The target is the bleomycin resistance protein from Rhodobacterales.

Target sequence: MAPISFLETAPIFRSYDEAKARDFYIDWLGFEVSFEHRFAPELPLYMGVQRAGFVLHLSEHHGDATPGSTAFVRMTGIEDFHDEILARPNRNNRPGLDRMPWGLQVEVTDPFGNRIRFCE

Starting nanobody, numbered sequentially: QVQLQESGGGLVQAGGSLRLSCTTSGFVSFILRSSWFRQAPGEEREFVGAIMALSGRTDYADSVKGRFTISRDNAKNTFYLQMNSLKTEDTAVYYCARAIFRSVIKGEHVWGQGTQVTVSS

Here is the predicted structure of the unmutated complex.
């Protein structure tokens, strides 16, 4: 009997619009597309994005995820990350760098109501 | 290398039934979606139906609703298309396709080679 081992994790966030997802995750947050899947142009997109070991899947399929999900992400380099995203244009996001009891935090909200709390 | 192989095609009379199978070989970390498509000569490939791996929800083209059913056997790494009340218009090459991961950063489409279904009147 093999021991229990958890190998990989990828949260699935609900997406409603490919262009908005790319603008937020790729153009603003600096994630890279790792794969994308759409059997035909009118069918829902499922897209994998990642940056520096943080992996997300973004699904337009109504059964994969509920909108308004939140991820908490421990990281290093949060001050540089905060400077980086503030230097990029984004009309809808001007996050602060806040001192919380559990560390320095940057919280972002995507166009679909999903949130990521980056924390050092 | 991940490969899909269809089986179960053949000649059947109108009103009859066939069950197609699609078996996956090679290493996959996770199967996200499993789908059936078909293509008649001179026509574009047409969506038939799909099943979501986690939820088990199914979706079907209007032309086959109520007649075709997708099911799966995860232990055999196989999914099926049960085709009932077949019509001559269902004559086509049927392809299975899967959206898969080999890791959480390596997702891809895989297609089978196709199996012929011929419905005679």
């Amino acid at each position: 009997m093999a021991p229990i081992s958890f190998l990989e994790t990828a949260p699935i966030f609900r997406s409603y619009d490919e262009a908005k997802a790319r603008d937020f995750y790729i153009d603003w947050l600096g994630f890279e597309v790792s794969f994308e899947h759409r059997f035909a142009p009118e069918l829902p997109l499922y897209m994998g994005v990642q940056r520096a070991g943080f992996v997300l899947h973004l699904s337009e399929h109504h059964g994969d995820a509920t909108p308004g999900s939140t991820a908490f992400v421990r990281m290093t380099g949060i001050e540089d990350f905060h400077d980086e995203i503030l230097a990029r244009p984004n009309r809808n996001n001007r996050p602060g760098l806040d001192r919380m009891p559990w560390g320095l935090q940057v919280e972002v909200t995507d166009p679909f109501g999903n949130r990521i709390r980056f924390c050092e | 290398q991940v490969q899909l192989q269809e089986s179960g095609g053949g000649l059947v009379q109108a009103g009859g039934s066939l069950r197609l199978s699609c078996t996956t070989s090679g290493f996959v970390s996770f199967i996200l979606r499993s789908s059936w498509f078909r293509q008649a000569p001179g026509e574009e490939r047409e969506f038939v139906g799909a099943i979501m791996a986690l939820s088990g929800r199914t979706d079907y083209a209007d032309s086959v609703k109520g007649r075709f059913t997708i099911s799966r056997d995860n232990a055999k790494n196989t999914f099926y298309l049960q085709m009932n009340s077949l019509k001559t218009e269902d004559t086509a090459v049927y392809y299975c396709a899967r959206a898969i991961f080999r890791s959480v950063i390596k997702g891809e489409h895989v297609w089978g080679q196709g199996t012929q279904v011929t419905v005679s009147s």

All structures and binding outcomes here are computed predictions, not laboratory measurements.

According to the prediction, the M52→R + R57→H candidate binds worse than the starting nanobody. Both replacements lie in CDR2, but neither molecule is placed reliably on the target, so contacts cannot explain the difference. The start remains the working design.

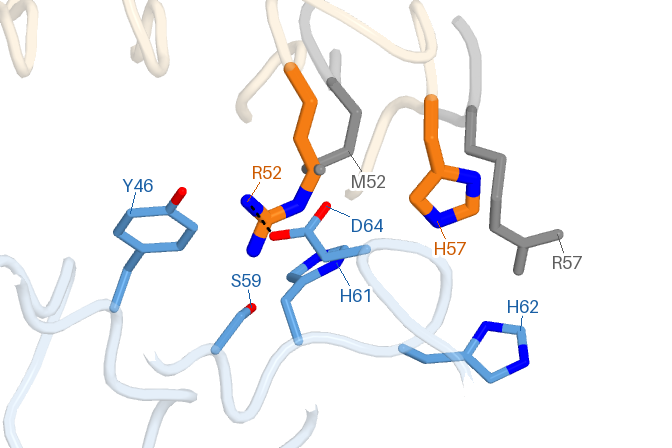
M52→R + R57→H with target Y46, H61 and H62, showing old side chains in gray, new ones in orange and target residues in blue. Only one of the repeated predictions is pictured each time, with dashes for its possible hydrogen bonds; the discussion ignores those that don't recur across predictions.

Under R33→T + A97→W, predicted affinity hardly moves. Removing a charge from CDR1 and adding bulk at the base of CDR3 leaves the binding mode uncertain, and neither replacement is kept.

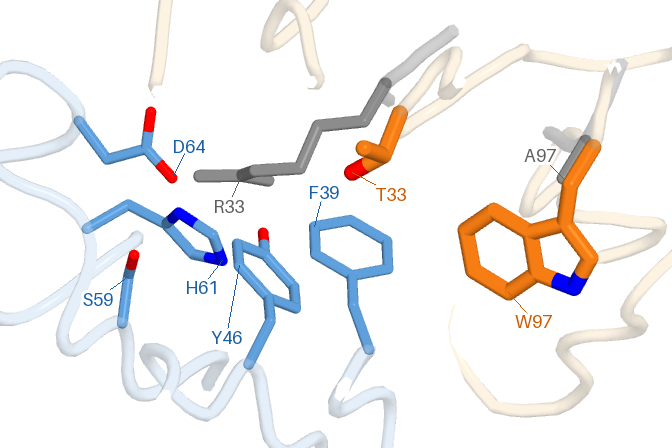
R33→T + A97→W with target F39, Y46 and H61.

For G107→L + H109→E, modelled binding improves greatly. A well-defined complex appears, with CDR3's L107 against target F35 and H37, and its E109 hydrogen-bonded to that histidine. Leucine offers the rings a nonpolar surface that glycine lacks, while glutamate can accept a histidine's hydrogen bond. Either may drive the gain, and both enter the working design.

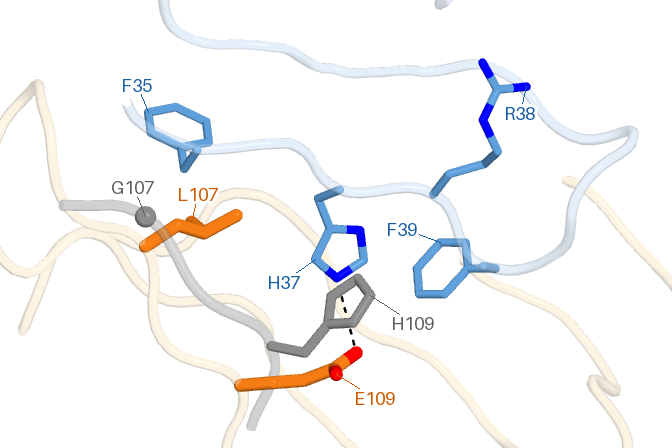
G107→L + H109→E with target F35, H37 and F39.

In brief, the forecast for R33→Q + F101→D is much worse. In the working design, R33 hydrogen-bonds to target H37 and touches target F39, while CDR3's F101 nestles among target F35, Y46 and H57. The candidate has no dependable placement. Putting a charge among those rings is a plausible cause, though losing the arginine may contribute.

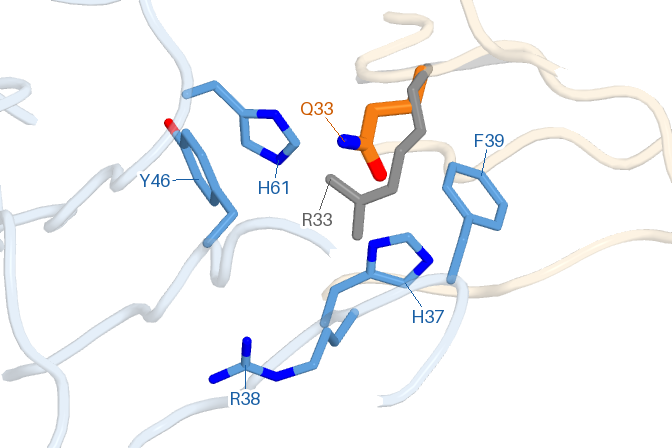
R33→Q with target H37, F39 and Y46.

M52→K + I105→V is predicted to be affinity-reducing. Binder position 52 still meets target H61, and position 105 still meets target S34 and V55, so the contacts do not explain the decline. Both candidates with a positive charge at 52 have lost ground, though neither isolates it.

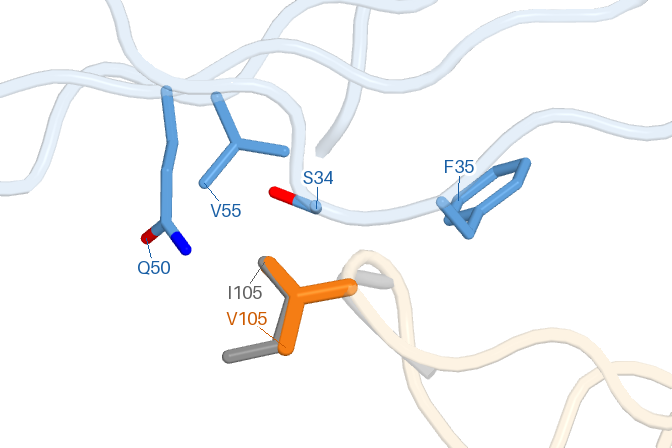
I105→V with target S34 and V55.

With L54→I + S103→G, computed binding deteriorates sharply relative to the working design. Beforehand, binder L54 only grazes target I12 and D64, as binder S103 does target E8; afterward, the complex is uncertain. Such faint contacts explain little, but a β-branched residue in CDR2 or a flexible glycine in CDR3 could alter loop shape.

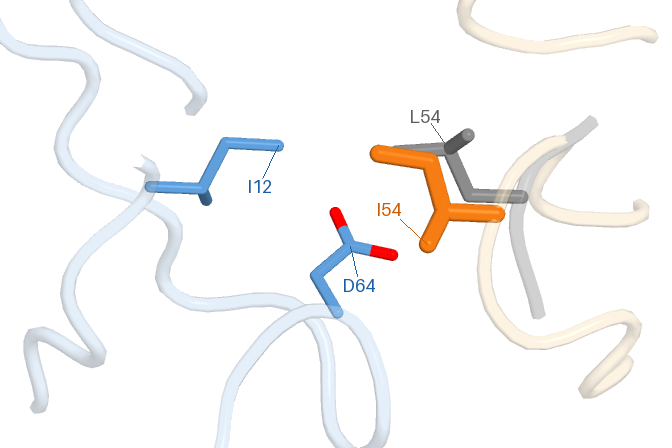
L54→I with target I12 and D64.

The prediction has the L107→W + E109→R candidate binding far worse, with no reliable placement. Tryptophan may be too large for leucine's spot against target F35 and H37, and arginine's side chain cannot take over as a hydrogen-bond acceptor for that histidine.

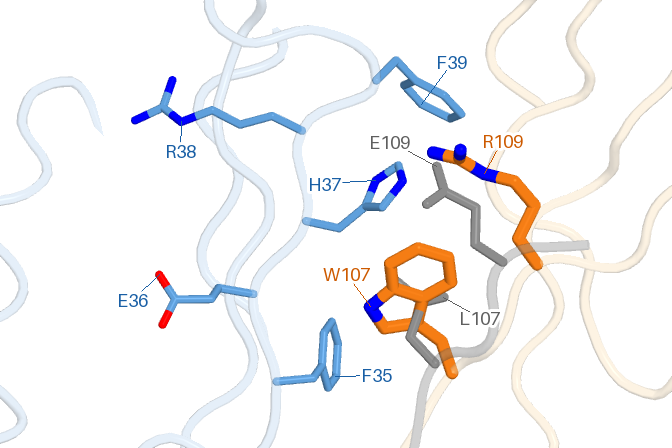
L107→W + E109→R with target F35, H37 and R38.

Under S55→N + V104→R, expected affinity falls steeply. In the working design, CDR2's S55 rests on target G63, while CDR3's V104 touches target E8, A10 and V55 and uses its backbone to hydrogen-bond with target E8 and H57. Either larger side chain could crowd the fit, but the candidate's structure is too uncertain to tell.

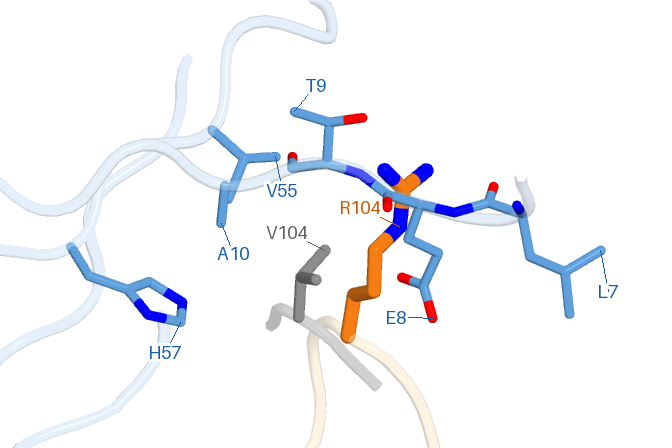
V104→R laid onto the working design's pose, with target E8, A10, V55 and H57.

For R57→Y + L107→P, modelled binding worsens greatly. Binder R57 hydrogen-bonds to target H62, which the tyrosine merely brushes. Proline still meets target F35 and H37, but binder F101 loses target Y46, and binder I105 trades its packing against target S34 for a backbone hydrogen bond. These shifts suggest that proline reshapes CDR3.

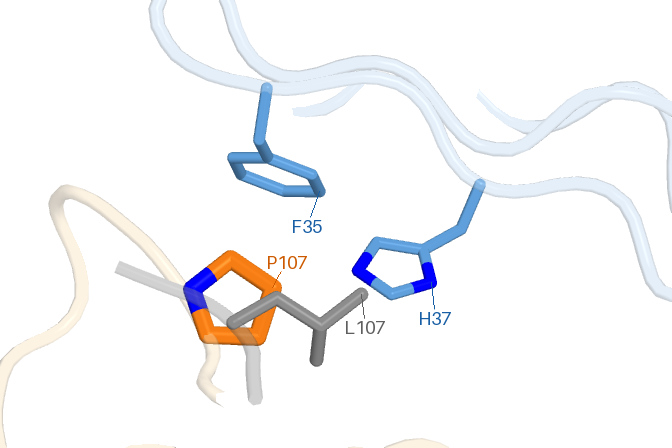
L107→P with target F35 and H37.

The short verdict on S35→P + L107→D is far weaker predicted binding. CDR1's S35 had touched target F39, and binder L107 had covered target F35 and H37; now no clear complex forms. Proline may distort the backbone, and aspartate is a poor substitute for leucine against a phenyl ring.

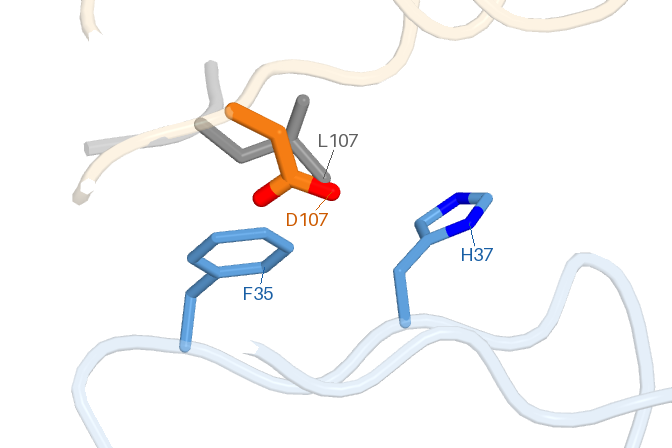
L107→D with target F35 and H37.

F101→G + S103→D is computed to be strongly affinity-reducing. The binding mode again becomes uncertain. Glycine removes the ring that met target F35, Y46 and H57, while aspartate brings a negative charge toward target E8, so both could be costly.

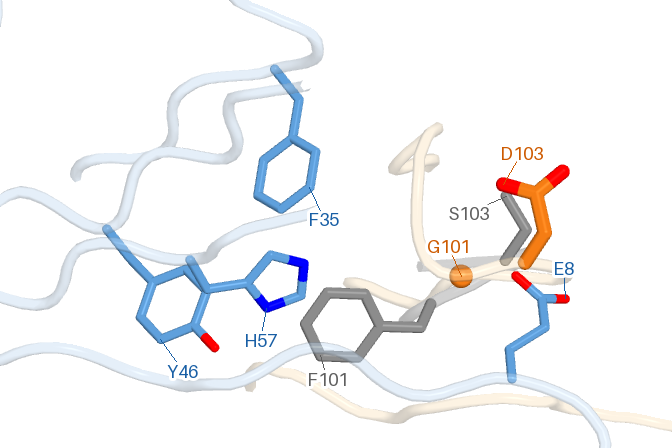
F101→G + S103→D with target E8, F35, Y46 and H57.

With R33→E + I105→Y, predicted binding improves greatly over the working design. Binder E33 keeps a hydrogen bond to target H37 and contact with target F39, though arginine's bond to the target backbone is gone. Binder Y105 stays on target V55 and reaches target Q50 instead of S34, while binder L54 settles against target D64. An acid may suit the histidine better, or the tyrosine's reach may help. Both replacements are carried forward.

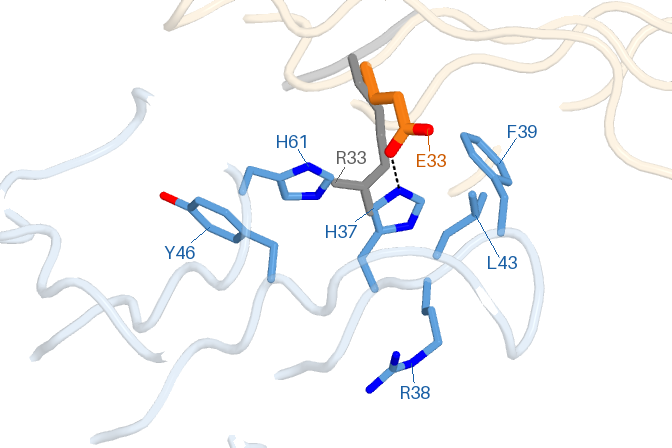
R33→E with target H37, R38 and F39.

According to the prediction, R57→D + S103→D binds worse than the working design. Binder D57 hydrogen-bonds to target H62, which the arginine now only rested against, and new contacts form with target H37, A40 and L43. However, binder D103 sits close to target E8, and repulsion between the acids may outweigh those additions.

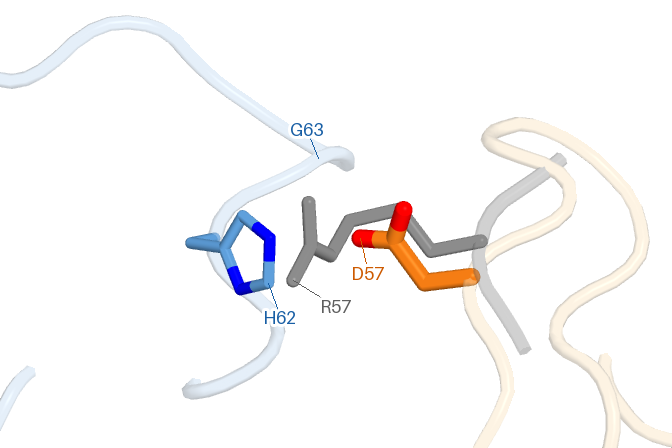
R57→D with target H62 and G63.

Under E33→H + L107→V, computed affinity moves downward. Binder H33 still touches target F39 but lacks the hydrogen bond to target H37. Valine keeps leucine's partners, yet binder A97 and A99 lose target F39, and binder F101 loses target F35. The missing bond and looser packing could both matter.

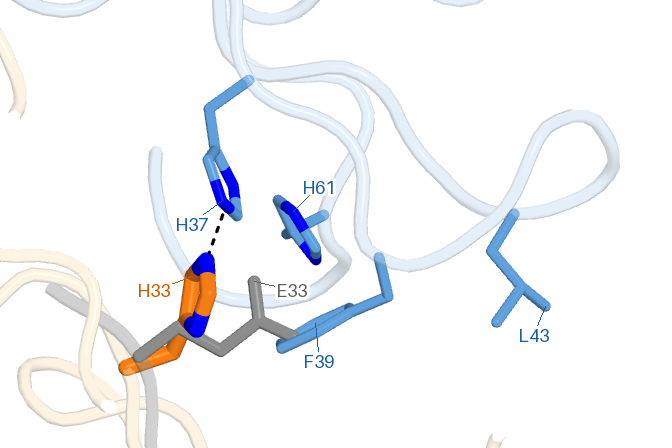
E33→H with target H37 and F39.

For S103→G + Y105→V, the predicted consequence is weaker binding. Glycine skims target E8 just as serine did, while valine retains target V55 but gives up target Q50. Binder L32 gains contact with target H37. Added loop flexibility might be responsible, but the contacts do not settle it.

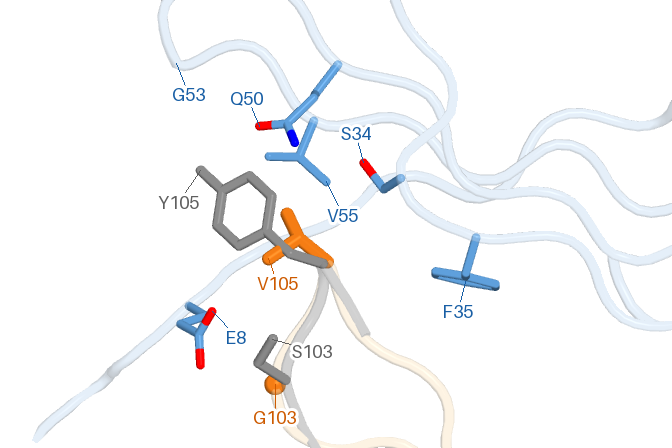
S103→G + Y105→V with target E8, Q50 and V55.

In a word, the forecast for M52→Y + Y105→T is better. Binder Y52 takes methionine's place against target H61, T105 meets target S34 and V55, and L54 gains target I12 and Y46. Contact with target Q50 thus appears dispensable. A ring may suit the histidine, and threonine's mixed polarity may suit a serine beside a valine. Both replacements join the working design.

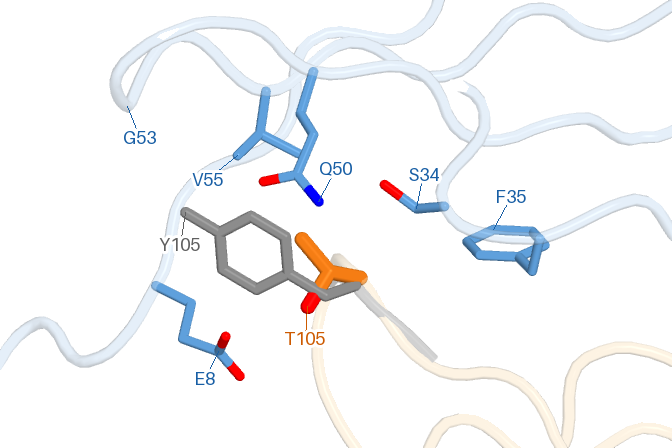
Y105→T with target S34, Q50 and V55.

L32→Y + V104→R is modelled as roughly affinity-neutral. In CDR1, Y32 keeps leucine's contact with target Y46 and adds target H37, H61 and a hydrogen bond to D64. Binder R104 preserves valine's backbone bonds and adds a bond to the backbone of target T9, but loses target A10, while binder L54 loses target I12. Gains and losses may cancel, and the pair is not kept. Arginine's tolerance here casts suspicion on S55→N in the earlier pairing, although the surrounding sequence differs.

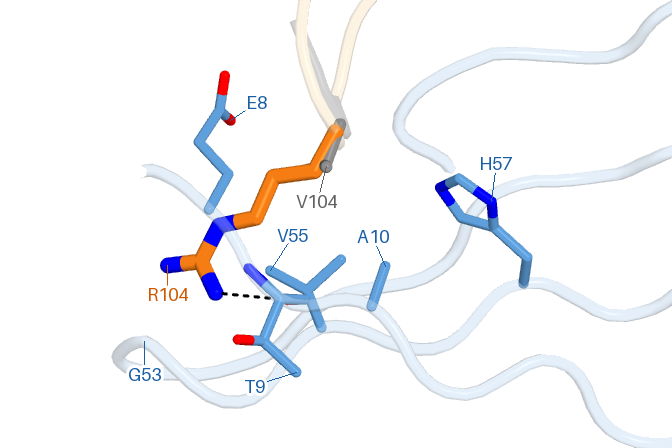
V104→R with target E8, T9, V55 and H57.

The best design overall carries R33→E + M52→Y + I105→T + G107→L + H109→E and is predicted to bind far better than the start, with a well-defined interface.

Its sequence: QVQLQESGGGLVQAGGSLRLSCTTSGFVSFILESSWFRQAPGEEREFVGAIYALSGRTDYADSVKGRFTISRDNAKNTFYLQMNSLKTEDTAVYYCARAIFRSVTKLEEVWGQGTQVTVSS

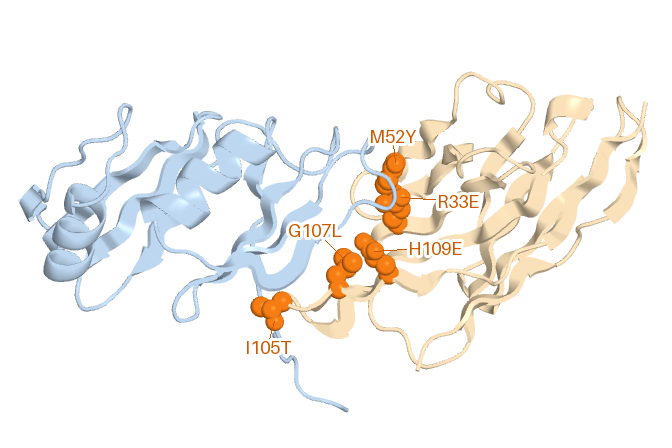
The whole complex, with the target pale blue, the binder pale orange and side chains that differ from the start as orange spheres.

The predictions favor a binder that surrounds the target's F35, H37 and F39. On the binder, that means an aromatic F101, a medium-sized nonpolar L107, and glutamates at 33 and 109 to hydrogen-bond with target H37. The binder's small S35, A97 and A99 and its framework rings F37 and W111 enclose target F39. Around this core, the favored design sets Y52 against target H61, L54 against target I12, Y46 and D64, and T105 against target S34 and V55, while the backbone at binder position 104 bonds to target E8 and H57.

The predictions disfavor losing the binder's ring at 101, positive charge at 52 or 109, glycine or aspartate at 103, proline at 35, and the alternatives tried for L54, S55, R57 and L107. Because every candidate pairs two replacements, these single-position preferences remain inferences, and extra contacts alone do not guarantee better predicted binding.